# Minibinder variants against a Sphingomonas nucleotide-binding protein

Target, a Sphingomonas nucleotide-binding protein (possibly one domain of it): MPTFVVDANVMVSAMLGRSLPLLLDIALESVLLTPMPMIFEAKHAIAQRRGADAAARVDGLLELIAPVQPFAFVHCEAEARARLEAGGQSDWPVLATALAFDAEIWSRDVDFFGIGVAVWTTRNISRAIPVRTNRNHGATDG

Starting minibinder, 66 residues: KIKVISKEELKELVKDEEFQKEKEKGSDLSEALIFLEKAVKESDKTKIIMSEKLYEQIKKLIEENK

The predicted pose of the binder on its target:
Amino acid sequence: MPTFVVDANVMVSAMLGRSLPLLLDIALESVLLTPMPMIFEAKHAIAQRRGADAAARVDGLLELIAPVQPFAFVHCEAEARARLEAGGQSDWPVLATALAFDAEIWSRDVDFFGIGVAVWTTRNISRAIPVRTNRNHGATDG
Amino acid sequence: KIKVISKEELKELVKDEEFQKEKEKGSDLSEALIFLEKAVKESDKTKIIMSEKLYEQIKKLIEENK
């Protein structure tokens, strides 16, 4: 099963937009992680738009996305920062977690260019799942 | 890969003399160990996750000096 590190903007989109069903589908076939700072970032963004009660509902996503504490990724901070451009430094926890766990990244941002880790957007994340999402179950050639 | 570890196992790991020595060295690993010790002390959770690579680093650190 593939492992993805989920950025804050994916969690925000799941709570405020239309991507929650996709998140549920991906969670069934992958391991989803998110560094703790991204949970706080997502809650802050949601609270600004929908208030504290909506932000608290992010905790429901933690049944699908395992939170990762700093001890599990801070040893990769220097390497993550070295790979990120100056404008992308705030993303270091996502990249550090991906490096620490040998995982790929799920983000709506495209600023991860050239970092040496595969990055998937919400539009293409289903392509990162091995060969099940493109076939009808129970329908085979043989 | 992902290692799921009981808090009780981690309490024993953080007490180890070699763990404490490494924590004071000022390396990237040292910073992770400082945060790990705080997490074990402060967390209400019974299970904690880390990468399998980090777990093996800690185990190697402890067992190489026994």
């Amino acid at each position: 099963m593939p492992t993805f590190v989920v950025d804050a903007n994916v969690m925000v989109s799941a709570m405020l937009g239309r991507s929650l069903p996709l998140l549920l589908d991906i969670a069934l076939e992958s391991v989803l992680l998110t560094p703790m700072p991204m949970i706080f970032e997502a809650k802050h963004a949601i609270a600004q738009r929908r208030g504290a009660d909506a932000a608290a509902r992010v905790d429901g996503l933690l049944e699908l996305i395992a939170p990762v504490q700093p001890f599990a990724f801070v040893h990769c901070e220097a390497e993550a920062r070295a790979r990120l451009e100056a404008g992308g430094q705030s993303d270091w926890p996502v990249l550090a977690t991906a490096l620490a766990f040998d995982a790929e990244i799920w983000s709506r941002d495209v600023d991860f260019f050239g970092i040496g880790v595969a990055v998937w957007t919400t539009r293409n994340i289903s392509r990162a799942i091995p060969v099940r999402t493109n076939r009808n179950h129970g329908a085979t050639d043989g | 890969k992902i290692k799921v570890i009981s808090k009780e196992e981690l309490k024993e790991l953080v007490k180890d003399e070699e763990f404490q020595k490494e924590k004071e060295k000022g390396s990237d690993l040292s910073e992770a160990l400082i945060f790990l010790e705080k997490a074990v002390k402060e967390s209400d959770k019974t299970k904690i996750i880390m990468s399998e690579k980090l777990y093996e680093q800690i185990k190697k650190l402890i067992e190489e000096n026994k």

The site centred on target F71, which was surrounded by binder F35, L36 and A39 (helix 3), I48 and M50 (strand 2), and L54 (helix 4). Binder D28, A32 and L54 met target H75, while binder I2, S51 and K53 engaged the target stretch from L99 to D102. All structures and binding outcomes were computed, not measured. Each variant was made by mutating the baseline, the best binder up to that point.

1. The D28Q/A32M/F35R/S51N variant was predicted to bind far more weakly than the baseline. Binder F35 had rested against target P70, F71 and V74, and binder A32 against target H75. A larger residue at 32 may have crowded the site, but no reliable complex emerged and no single mutation could be blamed.

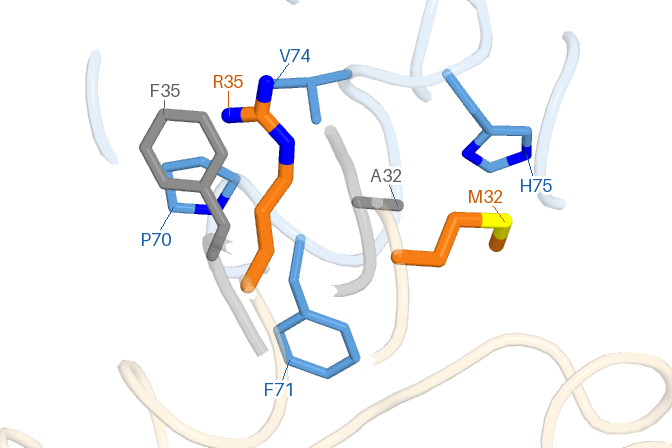
F35R and A32M near target P70, F71, V74 and H75, with old side chains gray, new ones orange and target residues blue. In every panel, a dashed line is a polar contact in that particular model; the text goes by what most predictions agree on, which may be fewer bonds.

2. Against the target, D28V performed far worse than the baseline in the prediction. The aspartate had contacted target H75, whereas the variant could not be placed with confidence. Valine, branched next to the backbone, may have suited this end of helix 3 poorly.

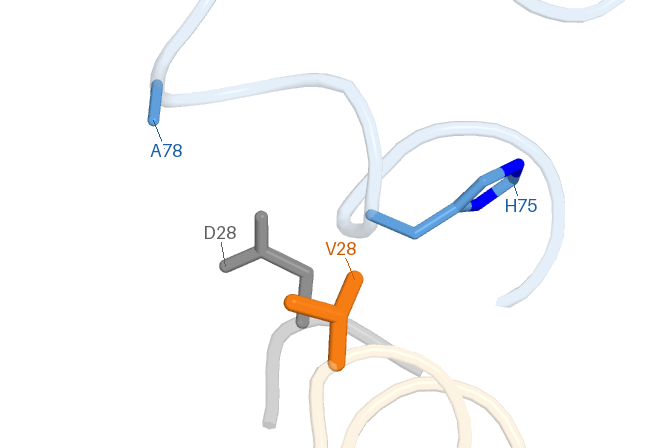
D28V near target H75 and A78.

3. With K1V/A32F/K45W/I49F on the binder, predicted affinity fell steeply relative to the baseline. Binder loop residues K1 and K45 and strand residue I49 had only grazed the target. The added bulk gave no dependable complex, perhaps because phenylalanine at 32 lacked room beside target H75.

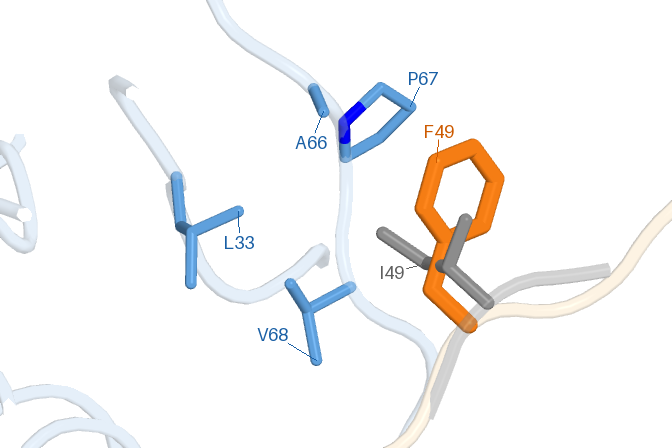
I49F, overlaid on the earlier pose, near target L33, A66, P67 and V68.

4. L29E/A39P/I49V/S51G versus the baseline: far weaker, as modelled. Binder A39 had touched target F71, and binder S51 had hydrogen-bonded to the backbone of target A100. No clear binding mode remained. Proline within helix 3 and glycine in strand 2 could each have destabilized the fold.

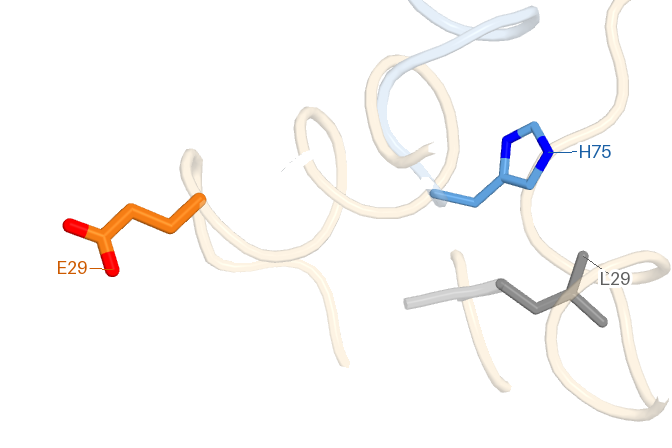
L29E, overlaid on the earlier pose, near target H75.

5. The predicted outcome for I48R/I49K/K53A/L54M, compared with the baseline, was a large loss. The mutations put a charge at binder position 48, which had faced target F71, and removed the lysine that formed a salt bridge with target D102. The new contacts were too uncertain to identify a cause.

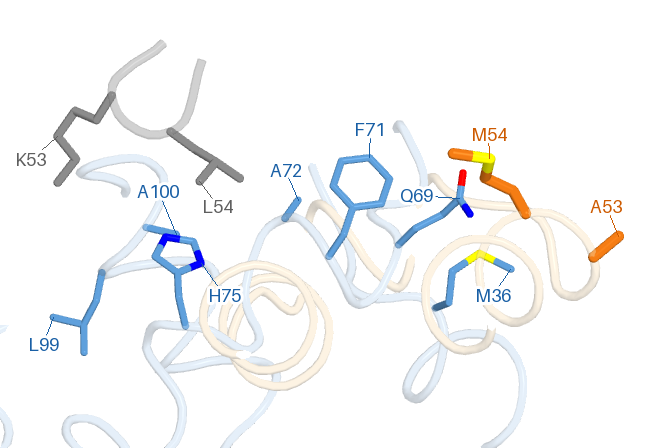
L54M and K53A, overlaid on the earlier pose, near target F71, A72, H75, L99 and A100.

6. The D28P variant was expected to bind more strongly than the baseline. Proline lay against target H75 just as aspartate had, so that contact did not explain the gain. Proline is often tolerated at the start of a helix and may have steadied the backbone here. D28P was carried forward into the new baseline.

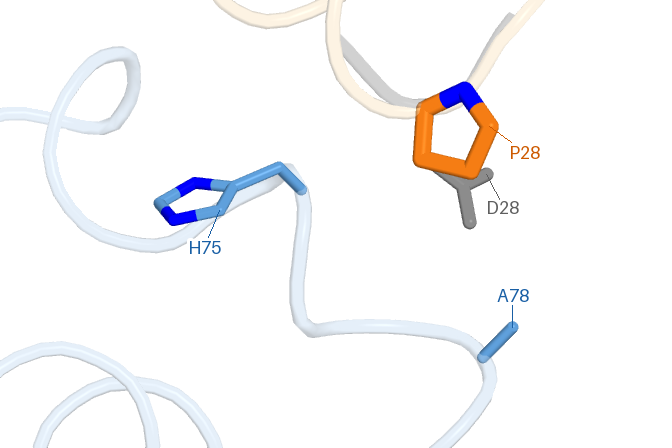
D28P near target H75 and A78.

7. Against the target, L54I was computed to perform far worse than the baseline. The leucine had reached both target F71 and H75, but its isomer yielded no trustworthy complex. Since both are hydrophobic, side-chain shape or isoleucine's lower helix preference probably mattered.

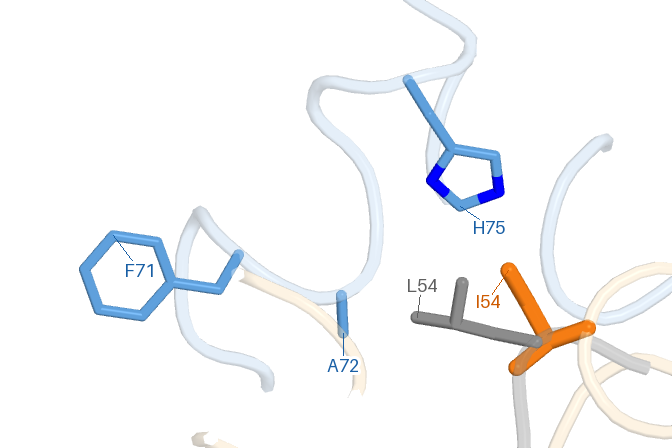
L54I near target F71, A72 and H75.

8. With L29Q/A32V/L36E/A39G on the binder, modelled affinity dropped far below the baseline. Binder L36 and A39 had both lined the pocket for target F71, and the variant's placement was unresolved. Glutamate may have been costly to bury beside that ring, and glycine may have loosened helix 3.

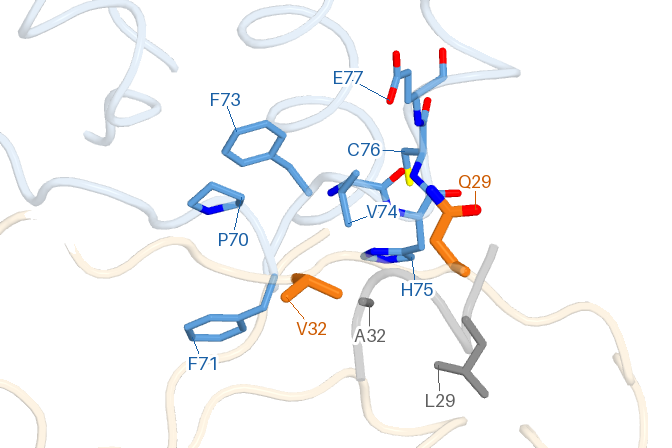
A32V and L29Q, overlaid on the earlier pose, near target F71, V74, H75 and E77.

9. P28T versus the baseline: far weaker in the prediction. Threonine still touched target H75, so the contacts offered no explanation. Like valine earlier, it branches next to the backbone and lacks proline's rigidity, suggesting that local conformation mattered at this position.

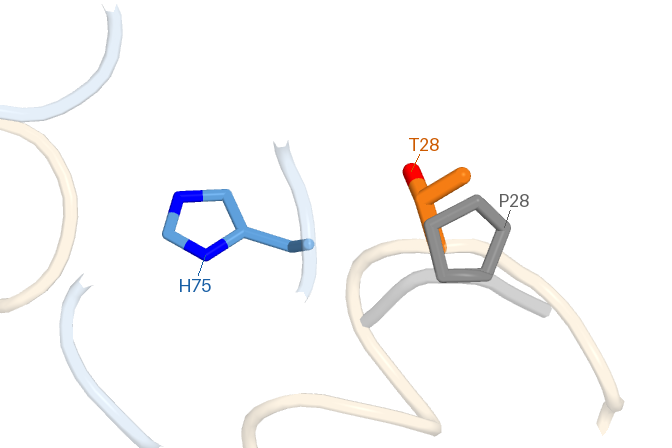
P28T near target H75.

10. The computed outcome for E22L/P28A/I48A/L54K was a heavy loss against the baseline. Binder E22, in helix 2, had made no consistent target contact. Losing the proline, shrinking I48 or placing a charge at 54 near target F71 seemed likelier causes, though no credible complex was available to distinguish them.

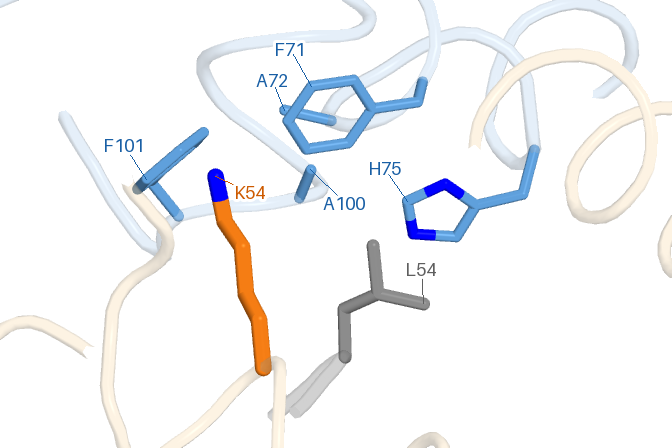
L54K, overlaid on the earlier pose, near target F71, A72, H75, A100 and F101.

11. The L36I variant was predicted to bind much more weakly than the baseline. Leucine had sat against target F71, and with isoleucine the binder found no convincing position. As at 54, moving the branch toward the backbone may have disturbed the fit or the helix.

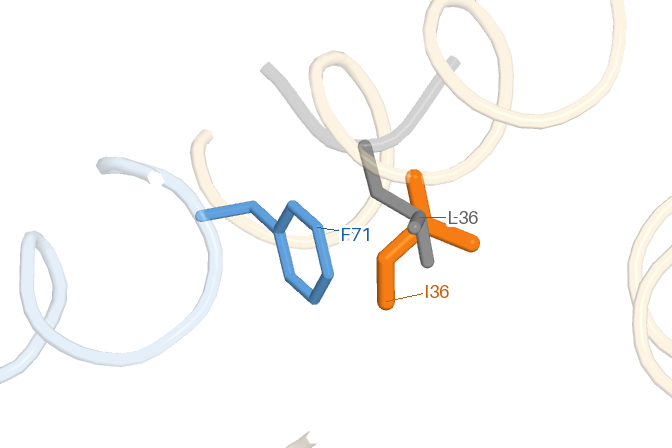
L36I near target F71.

12. Against the target, K1M/A32T/A39N/M50I performed far worse than the baseline in the model. In this baseline, binder K1 had hydrogen-bonded to the backbone of target D102, while binder A39 and M50 bordered target F71. Polar asparagine and branched isoleucine may have spoiled that pocket, but the variant's contacts could not be assigned.

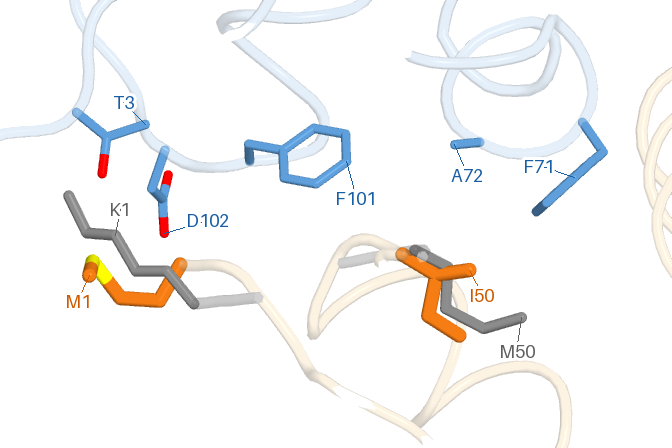
M50I and K1M near target T3, F71, A72, F101 and D102.

13. With E31K/I48A/I49N/L54Y on the binder, predicted affinity decreased sharply from the baseline. Binder E31 had lain near the like charge of target E77, so lysine might have eased a repulsion. Any benefit was possibly outweighed by changes at binder 48 and 54, both neighbours of target F71, and no reliable complex resulted.

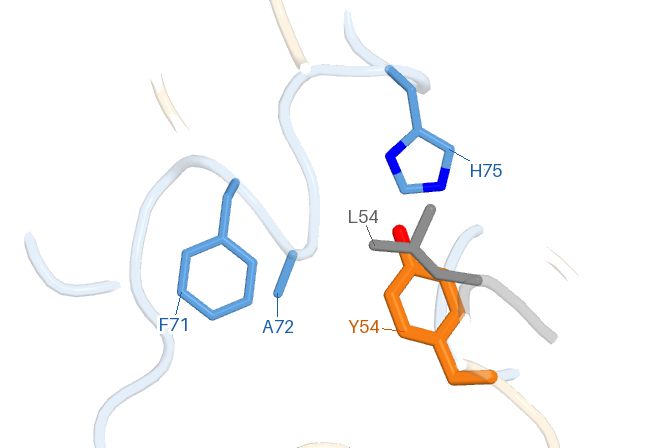
L54Y, overlaid on the earlier pose, near target F71, A72 and H75.

14. L54F versus the baseline: weaker, as computed. Phenylalanine kept leucine's contact with target F71 but lost the one with target H75. The flat ring apparently fitted this space less well than leucine did.

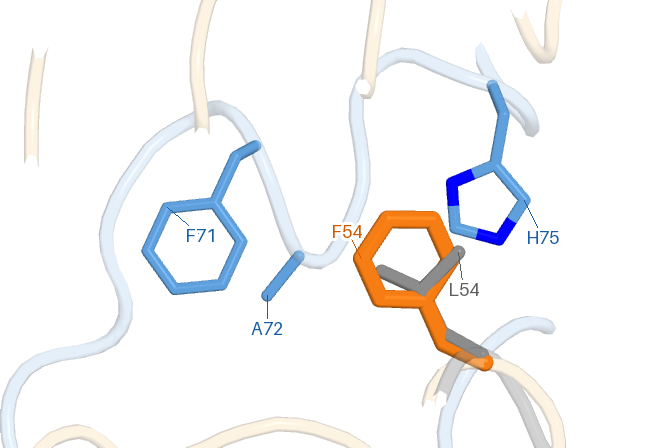
L54F near target F71, A72 and H75.

15. The modelled outcome for E31M/L36Y/S51V/L54Y, relative to the baseline, was a large loss. Two binder leucines beside target F71 became bulkier tyrosines, and the binder serine beside target A100 and F101 lost its hydroxyl. Crowding was a plausible cause, although the bound arrangement was uncertain.

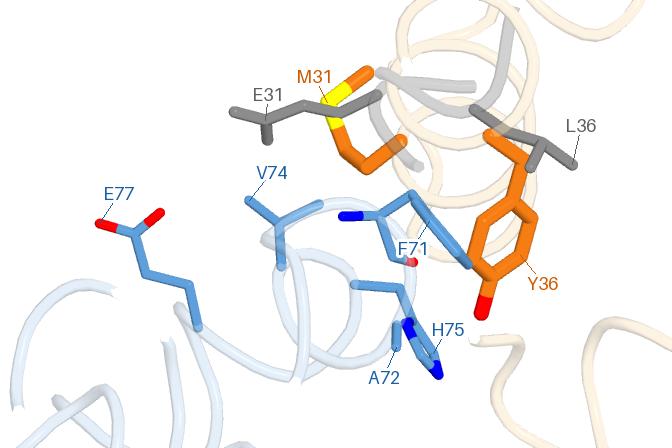
E31M and L36Y, overlaid on the earlier pose, near target F71, V74, H75 and E77.

16. The E31K/A32S/F35E/I48F variant was predicted to bind far more strongly than the baseline. Binder A32 had only brushed the target in that baseline. Serine nestled against target F71 and H75, hydrogen-bonding to the backbone of both and to the H75 side chain. Binder K31 kept the contact with target V74 without the like charge near target E77. Binder F48 retained target F71 and also reached target Q69.

Some contacts were lost: binder E35 held target P70 and F71 but not V74, and binder L54 no longer lay against target F71. The new hydrogen bonds, charge relief and larger aromatic surface may all have helped, but none was tested alone. All four mutations were carried forward.

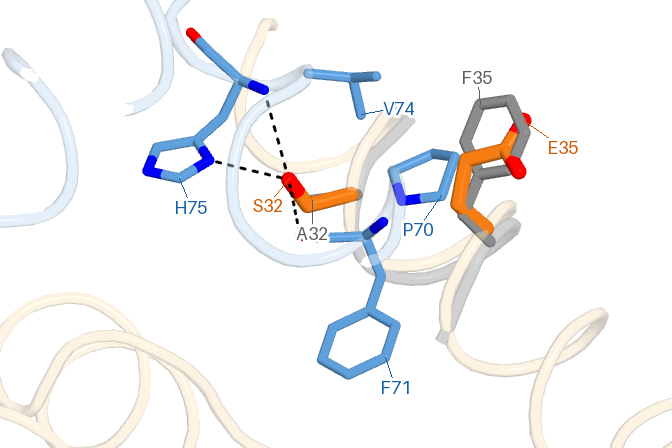
A32S and F35E near target P70, F71, V74 and H75.

17. Against the target, K53N was predicted to perform about on par with the baseline. The lysine, in helix 4, had formed a salt bridge with target D102 and a hydrogen bond to the backbone of target L99, whereas asparagine made no lasting contact. Those interactions seemingly added little, perhaps because water competed for them. The baseline kept K53.

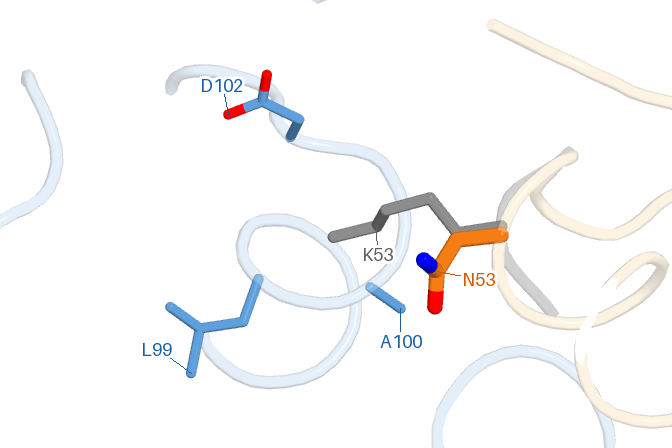
K53N near target L99, A100 and D102.

The best design was variant 16, which carried D28P, E31K, A32S, F35E and I48F. Its interface was modelled with confidence, and its predicted binding was far better than that of the starting design.

Final sequence: KIKVISKEELKELVKDEEFQKEKEKGSPLSKSLIELEKAVKESDKTKFIMSEKLYEQIKKLIEENK

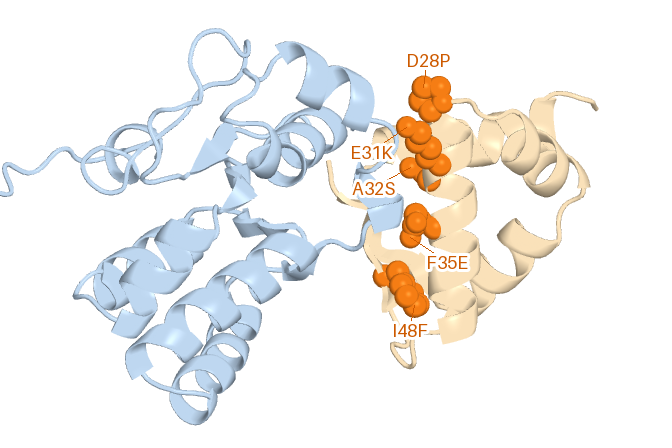
The final complex, with the target pale blue, the binder pale orange and side chains that differ from the start as orange spheres.

The predictions favored a closely fitted, mostly nonpolar pocket for target F71, built from binder L36, a small A39, F48 and M50. Around target H75, they favored proline at binder 28 and leucine at 54, both supported by single mutations. A small, hydrogen-bonding serine at 32, lysine at 31, glutamate at 35 and phenylalanine at 48 were favored as a set. Binder I2 and S51 continued to cover target F101, while the salt bridge from binder K53 appeared dispensable.

The predictions disfavored valine or threonine at binder 28, isoleucine at 36 or 54 and, less severely, phenylalanine at 54. Larger residues than serine at 32, replacements for A39, and small or charged residues at 48 also looked worth avoiding, though these were seen only alongside other mutations.